User: A loop proline, with a tyrosine beside it, marks this site on a Bacillus L,D-TPase catalytic domain-containing protein. How does my nanobody meet it?

Target: MSSPRGKYTIGSAFGRQGNPGTKLPFINLTQNHVWVDDSTSPYYNTLQEKPVRGRWKSAKNMYIPAYDYGFVINYNTESRTPYKGSAIFFHVSTSWTEGCTGVDKQNVIDMLRWIDPGKNPVIIQTPEHELTNY

Starting nanobody: QVQLVESGGGLVQAGGSLRLSCAASGFTISNYLMHWYRQAPGKEREWVAAILSGDGRTHYADSVKGRFTISRDNAKNTVYLQMNSLKPEDTAVYYCNVQIIRGGIPTGKYWGQGTQVTVSS

Modelled complex:
Amino acid sequence: MSSPRGKYTIGSAFGRQGNPGTKLPFINLTQNHVWVDDSTSPYYNTLQEKPVRGRWKSAKNMYIPAYDYGFVINYNTESRTPYKGSAIFFHVSTSWTEGCTGVDKQNVIDMLRWIDPGKNPVIIQTPEHELTNY
Amino acid sequence: QVQLVESGGGLVQAGGSLRLSCAASGFTISNYLMHWYRQAPGKEREWVAAILSGDGRTHYADSVKGRFTISRDNAKNTVYLQMNSLKPEDTAVYYCNVQIIRGGIPTGKYWGQGTQVTVSS
Repeated sequence: MSSPRGKYTIGSAFGRQGNPGTKLPFINLTQNHVWVDDSTSPYYNTLQEKPVRGRWKSAKNMYIPAYDYGFVINYNTESRTPYKGSAIFFHVSTSWTEGCTGVDKQNVIDMLRWIDPGKNPVIIQTPEHELTNY
Repeated sequence: QVQLVESGGGLVQAGGSLRLSCAASGFTISNYLMHWYRQAPGKEREWVAAILSGDGRTHYADSVKGRFTISRDNAKNTVYLQMNSLKPEDTAVYYCNVQIIRGGIPTGKYWGQGTQVTVSS
């Protein structure tokens, strides 16, 4: 599946190119940052830093151009239920939607500057024809 | 204020057992991912065991599987490490650790002062 359907809260922002002026908590990514995608790890669906030291068998490298700017979509970030999915982000992309929402870099920057966590923002991921159900 | 205090370390012969305790204050241990780490002289700190929030699933480093057991007593707000069949290679300062995670992001990481375990041949 590409992206999980639903209404989700917005988590922390992140990026490789510095805080673009977001009011979200912002994480400066380093080459050691990974997002754990090993369902059998106690760290499943969390941001962690290398070295691994036996804590997980797989993790997604966060230090990539697609993550020059992005933010966490809070899917399975509380329960971290094994095999339900991990690493659901809104980020810079060339239009692939493999469980993440990707858009042009300037649009990601503009959105990060606009989002106000004090207003309890959410993101709705659904086909357009179902939008009125939310 | 988050505080973690380890105890129960000491000198023990190879093949022996020790039980370490980590008394926690300032938070409820069952709500968070609790860990034991250890550090031998001149080595980097290494992960030993973890117990997850909620259902209390446990995980172990390969080097201690079958010999060590992590557990907790929620009424005493205390995490334990039962160490059996101890080897000289287990000699280290043992540290308790909590990682506070919100929305997939570690927002805090707290360490105890450590307790020394020495395993003699």

Model: All structures and outcomes here are computed predictions, untested by experiment. Numbering is sequential along each chain, not by antibody convention. Binder Leu33, Ala50, Leu52 and His59 surround target Pro42, while binder His35 hydrogen-bonds to target Tyr43. In CDR3, Ile105 rests against target Ser12, Ile27, Trp35 and Leu47.

User: What does the first trial, Q99E/K109S in CDR3, do?

Model: It is predicted to be helpful and becomes the parent sequence. Position 99 switches its hydrogen bond from target Gln48 to Tyr43, whose hydroxyl suits a carboxylate. Position 109 has no lasting contact either way. Binder Trp47 gains a backbone hydrogen bond with target Arg53, and binder Asp62 a salt bridge with target Lys57. Neither mutation can be credited alone.

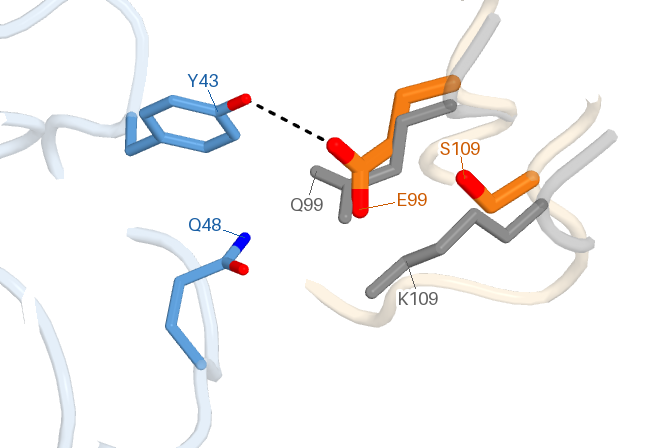
Q99E/K109S near target Tyr43 and Gln48, with old side chains gray, new ones orange and target residues blue. Only one of the repeated predictions is pictured each time, with dashes for its possible hydrogen bonds; the discussion ignores those that don't recur across predictions.

User: And L52E/P106L?

Model: That is a poorer predicted binder. In CDR2, Glu52 only grazes target Pro42, where leucine packed, and Leu106 loses proline's contact with target Leu47. Reduced nonpolar packing may be the cost.

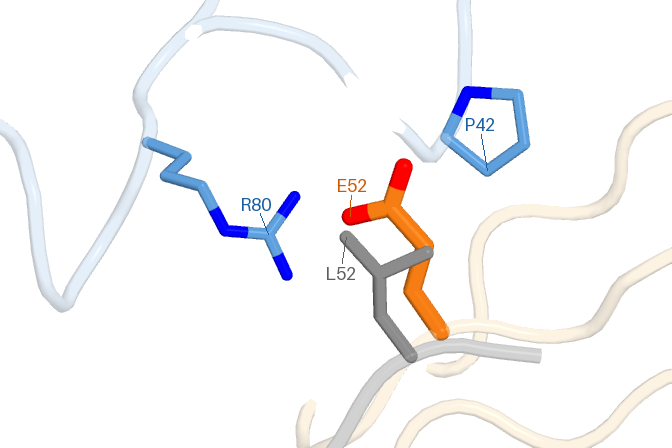
L52E beside target Pro42 and Arg80.

User: What about H59Y/G103V?

Model: The pair is predicted to be very damaging. In the parent sequence, CDR2's His59 hydrogen-bonds to the target Thr40 backbone, and Gly103 skims target residues including Asn74 and Glu78. Larger side chains might crowd these spots, but the variant cannot be placed reliably.

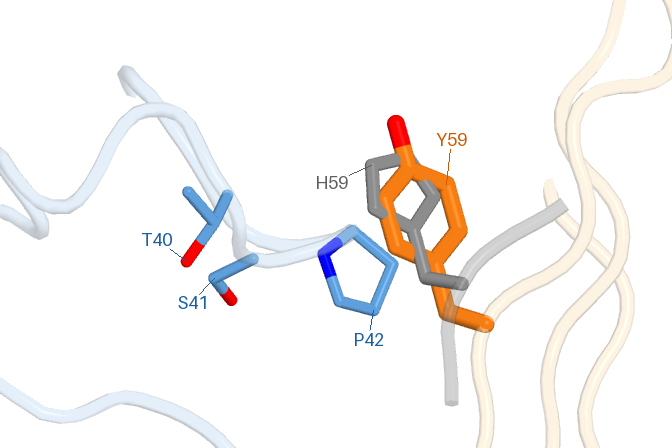
H59Y with target Thr40, Ser41 and Pro42.

User: How does R57Y/I105L fare?

Model: It is predicted to be harmful. Tyr57 in CDR2 loses arginine's hydrogen bond to the target Ser79 backbone and its contact with target Pro82. Leu105 keeps target Ile27 and Leu47 but loses Ser12 and Trp35, suggesting that shape matters alongside hydrophobicity.

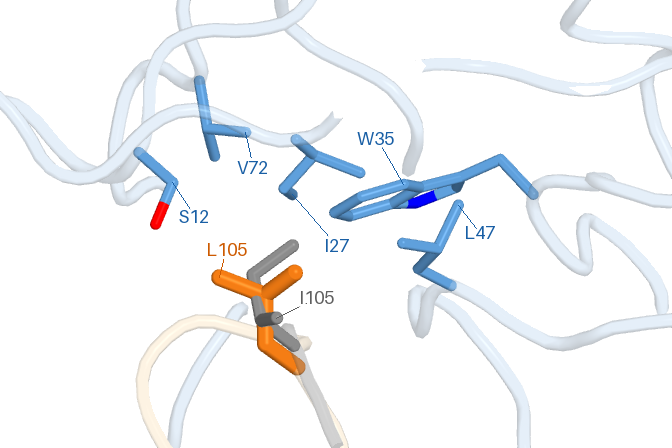
I105L among target Ser12, Ile27, Trp35 and Leu47.

User: And two serines, R57S/E99S?

Model: They make a poorer predicted binder. Both seem too short to reach the old target partners: Ser79 and Pro82 for position 57, Tyr43 for position 99.

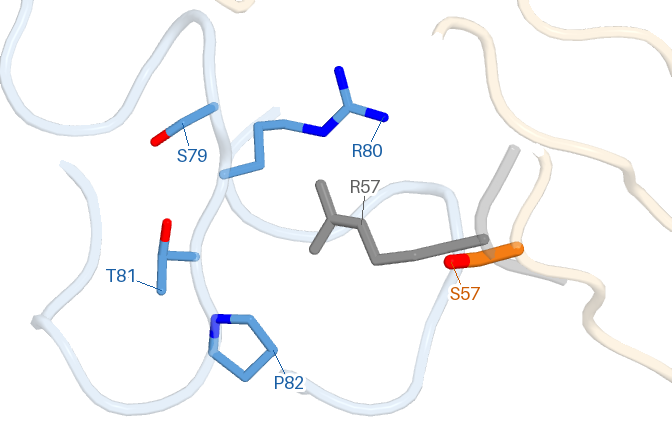
R57S near target Ser79 and Pro82.

User: What happens with E99Q/G103F?

Model: This trial is predicted to be damaging. Phe103 settles against target Asn74 and Glu78, and binder Gly104 gains a backbone hydrogen bond with target Thr77. However, Gln99 loses the bond to target Tyr43, which may outweigh those gains.

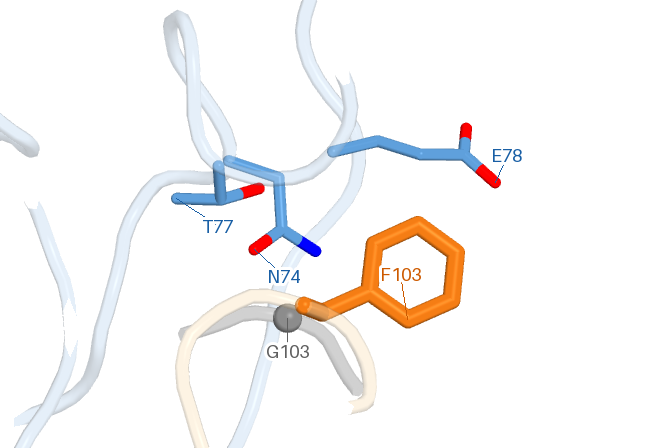
G103F beside target Asn74, Thr77 and Glu78.

User: And E99R/P106A?

Model: A far poorer predicted binder results, with no trustworthy pose. Reversing the charge beside target Tyr43 and removing the rigid ring against target Leu47 could each contribute.

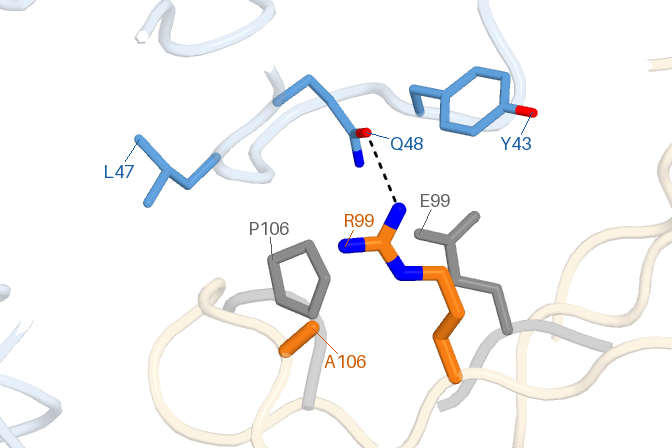
E99R/P106A with target Tyr43, Leu47 and Gln48.

User: What does A50Y/I101A do?

Model: It is predicted to be severely harmful, and its placement is uncertain. Tyrosine may not fit where CDR2's small Ala50 meets target Pro42, while trimming Ile101 probably sacrifices packing against target Thr46.

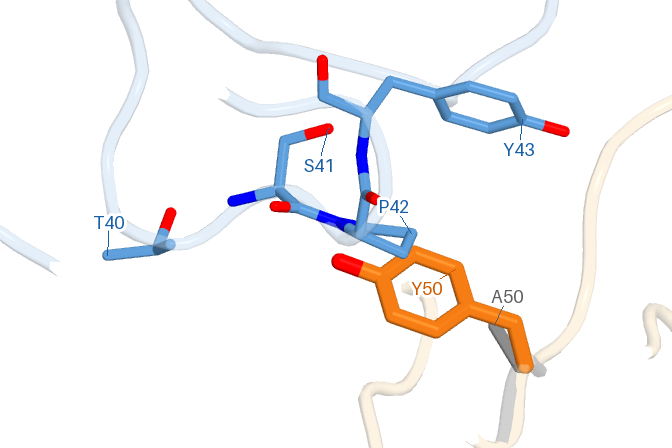
A50Y laid onto the parent sequence's pose, near target Pro42 and Tyr43.

User: How about G103D/P106Y?

Model: These mutations are predicted to be highly damaging. No dependable complex emerges, though Asp103 might repel target Glu78, and Tyr106 replaces the proline that lay against target Leu47.

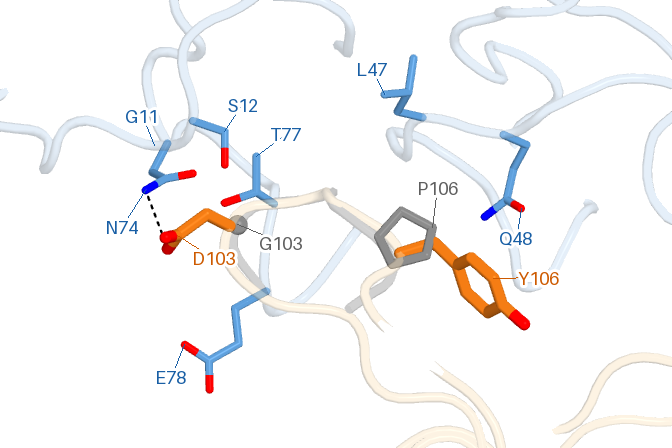
G103D/P106Y near target Leu47, Asn74 and Glu78.

User: And G104Y/P106Y?

Model: It is a much poorer predicted binder, without a reliable pose. Gly104 originally bonds backbone to backbone with target Leu47, which Pro106 also touches. Replacing both glycine and proline may reshape CDR3.

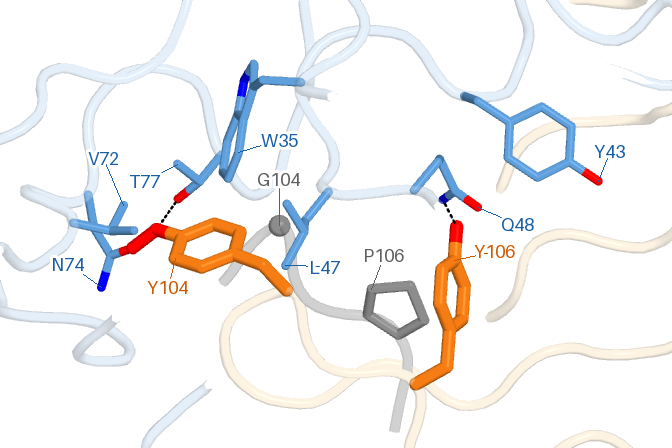
G104Y/P106Y with target Trp35, Leu47 and Val72.

User: What comes of H59Q/E99F?

Model: The combination is predicted to be very harmful. Phenylalanine cannot reproduce glutamate's hydrogen bond to target Tyr43, and glutamine may fit target Thr40 and Pro42 less well than histidine. The new contacts are too uncertain to tell.

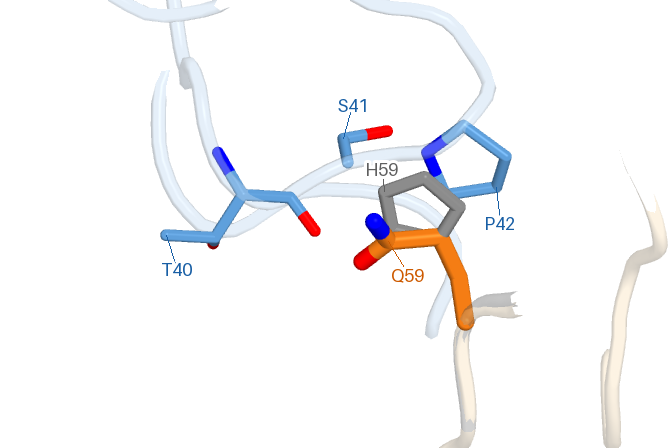
H59Q overlaid on the parent sequence's pose, beside target Thr40 and Pro42.

User: And R57V/G104N?

Model: That is predicted to be damaging. Asn104 keeps the backbone bond with target Leu47, touches target Trp35 and hydrogen-bonds to the target Asn45 backbone. But binder Ile105 loses Trp35, and Val57 gives up target Ser79 and Pro82, so the gains apparently fall short.

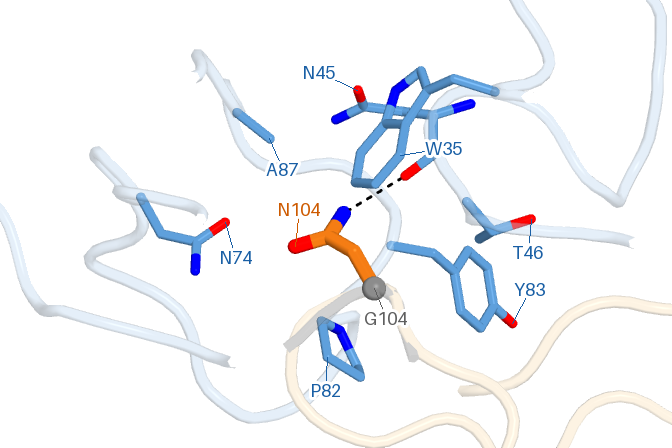
G104N near target Trp35, Asn45 and Thr46.

User: How does L33K/G103P turn out?

Model: It gives a far poorer predicted binder with no clear binding mode. Lysine puts a charge where CDR1's Leu33 meets the ring of target Tyr43, and proline may restrict the CDR3 backbone; either could be responsible.

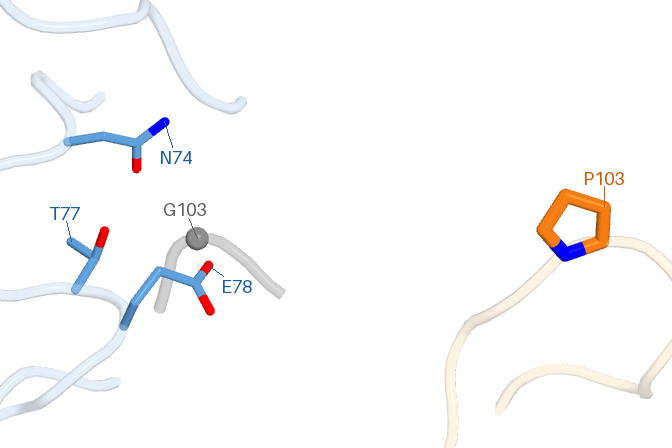
G103P laid onto the parent sequence's pose, near target Asn74, Thr77 and Glu78.

User: What about L52E/I105F?

Model: It is predicted to be tolerated, faring about the same, so the parent sequence stays. Glu52 trades packing against target Pro42 for a salt bridge with target Arg80. Phe105 keeps isoleucine's partners and adds target Val72. Binder Glu99 switches from target Tyr43 to Gln48, and binder Arg57 loses its bond to target Ser79. Gains and losses may cancel.

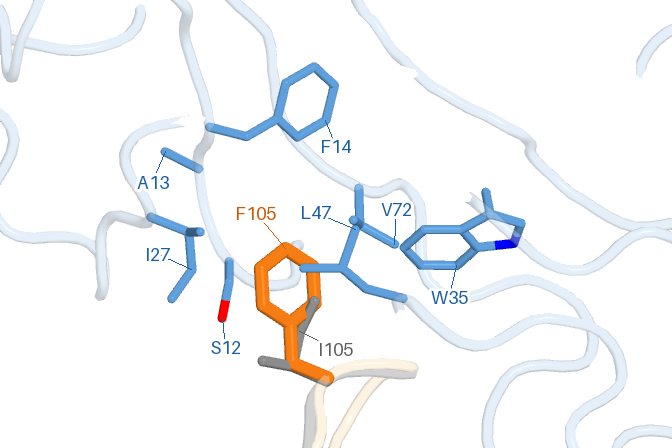
I105F among target Ile27, Trp35, Leu47 and Val72.

User: And H59L/G104Y?

Model: This pair is predicted to be harmful. Leu59 still touches target Pro42 but cannot hydrogen-bond to Thr40. Tyr104 keeps its bond to target Leu47, adds one to the Ser12 backbone and spreads over target Trp35, Thr46, Val72 and Thr77. It may displace binder Ile105, which loses Ser12 and Trp35. Binder Arg57 also loses target Ser79.

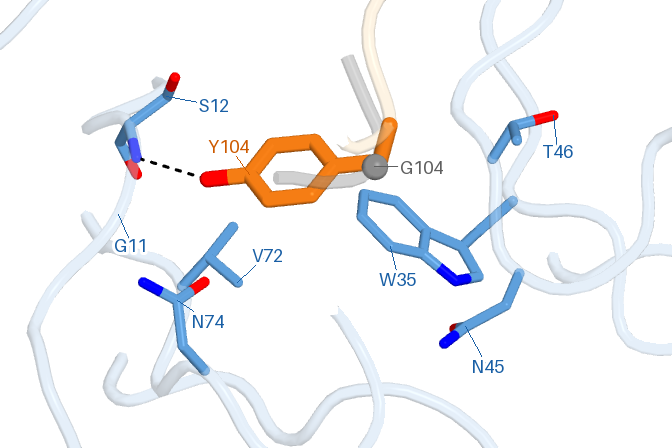
G104Y with target Ser12, Trp35, Thr46 and Val72.

User: What does L33I/L52N do?

Model: It is predicted to be advantageous and becomes the parent sequence. Position 33 shifts its packing from target Tyr43 to Pro42, while Asn52 lets go of that proline. Binder Glu99 switches from target Tyr43 to Gln48, and binder Arg57 loses its bond to target Ser79. Isoleucine may suit the proline ring, but the contacts do not clearly explain the gain.

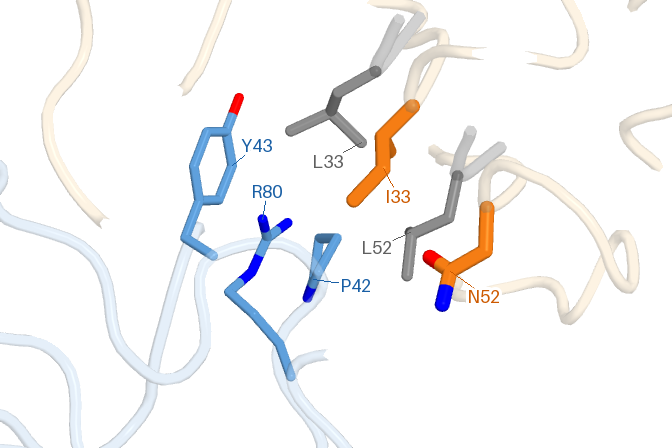
L33I/L52N near target Pro42, Tyr43 and Arg80.

User: And A50I/G103N?

Model: It is a poorer predicted binder. Asn103 engages target Asn74 and Glu78, and new hydrogen bonds reach the backbone of target Arg53 and Thr77. Ile50 still touches target Pro42, joined by binder Asn52, but binder His35 and Trp47 lose that contact, and binder Tyr37 loses its bond to target Tyr43. Crowding around the proline is plausible.

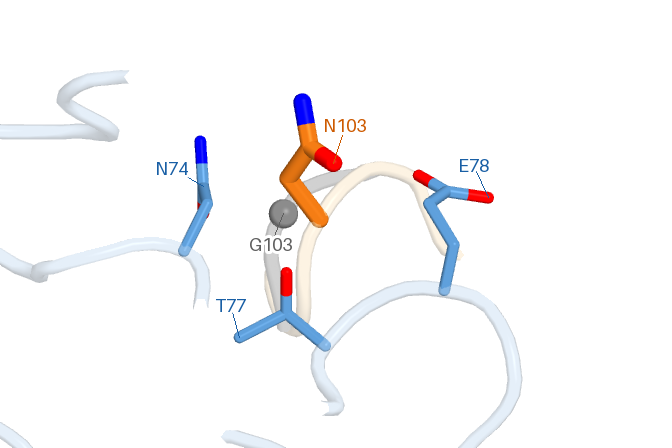
G103N beside target Asn74, Thr77 and Glu78.

User: Which design is best overall?

Model: The one carrying L33I/L52N/Q99E/K109S, a far better predicted binder than the start, with a confidently modelled interface.

Final nanobody: QVQLVESGGGLVQAGGSLRLSCAASGFTISNYIMHWYRQAPGKEREWVAAINSGDGRTHYADSVKGRFTISRDNAKNTVYLQMNSLKPEDTAVYYCNVEIIRGGIPTGSYWGQGTQVTVSS

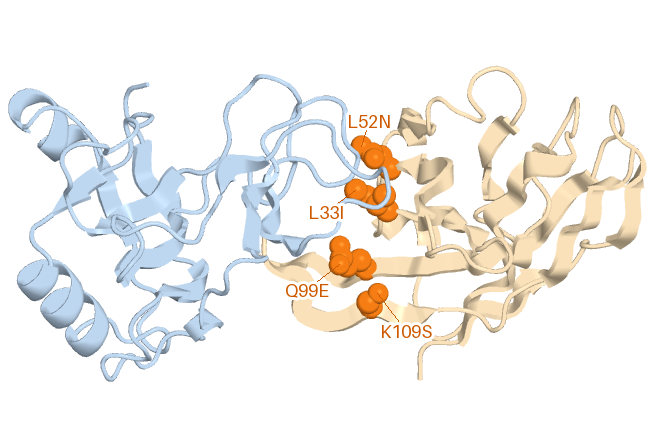
The whole final complex, target pale blue and binder pale orange, with the L33I/L52N/Q99E/K109S side chains as orange spheres.

User: What does this target want from a binder?

Model: Mutations come in pairs here, so individual preferences are inferred. Around target Pro42, the predictions favor close packing from binder Ile33, His35, Trp47, a small Ala50 and His59, which also bonds to the target Thr40 backbone. They favor hydrogen-bonding partners for target Tyr43 and Gln48, supplied by binder His35, Tyr37 and Glu99. Binder Arg57 lies against target Pro82, and acidic Asp62 pairs with target Lys57.

In CDR3, they favor Ile101 against target Thr46, glycines at 103 and 104, Pro106 against target Leu47, and a hydrophobic residue at 105, isoleucine or possibly phenylalanine, covering target Ile27, Trp35 and Leu47. They disfavor bulk at binder position 50, replacing Arg57, His59, Glu99 or Pro106, and giving those glycines side chains, even when that adds contacts.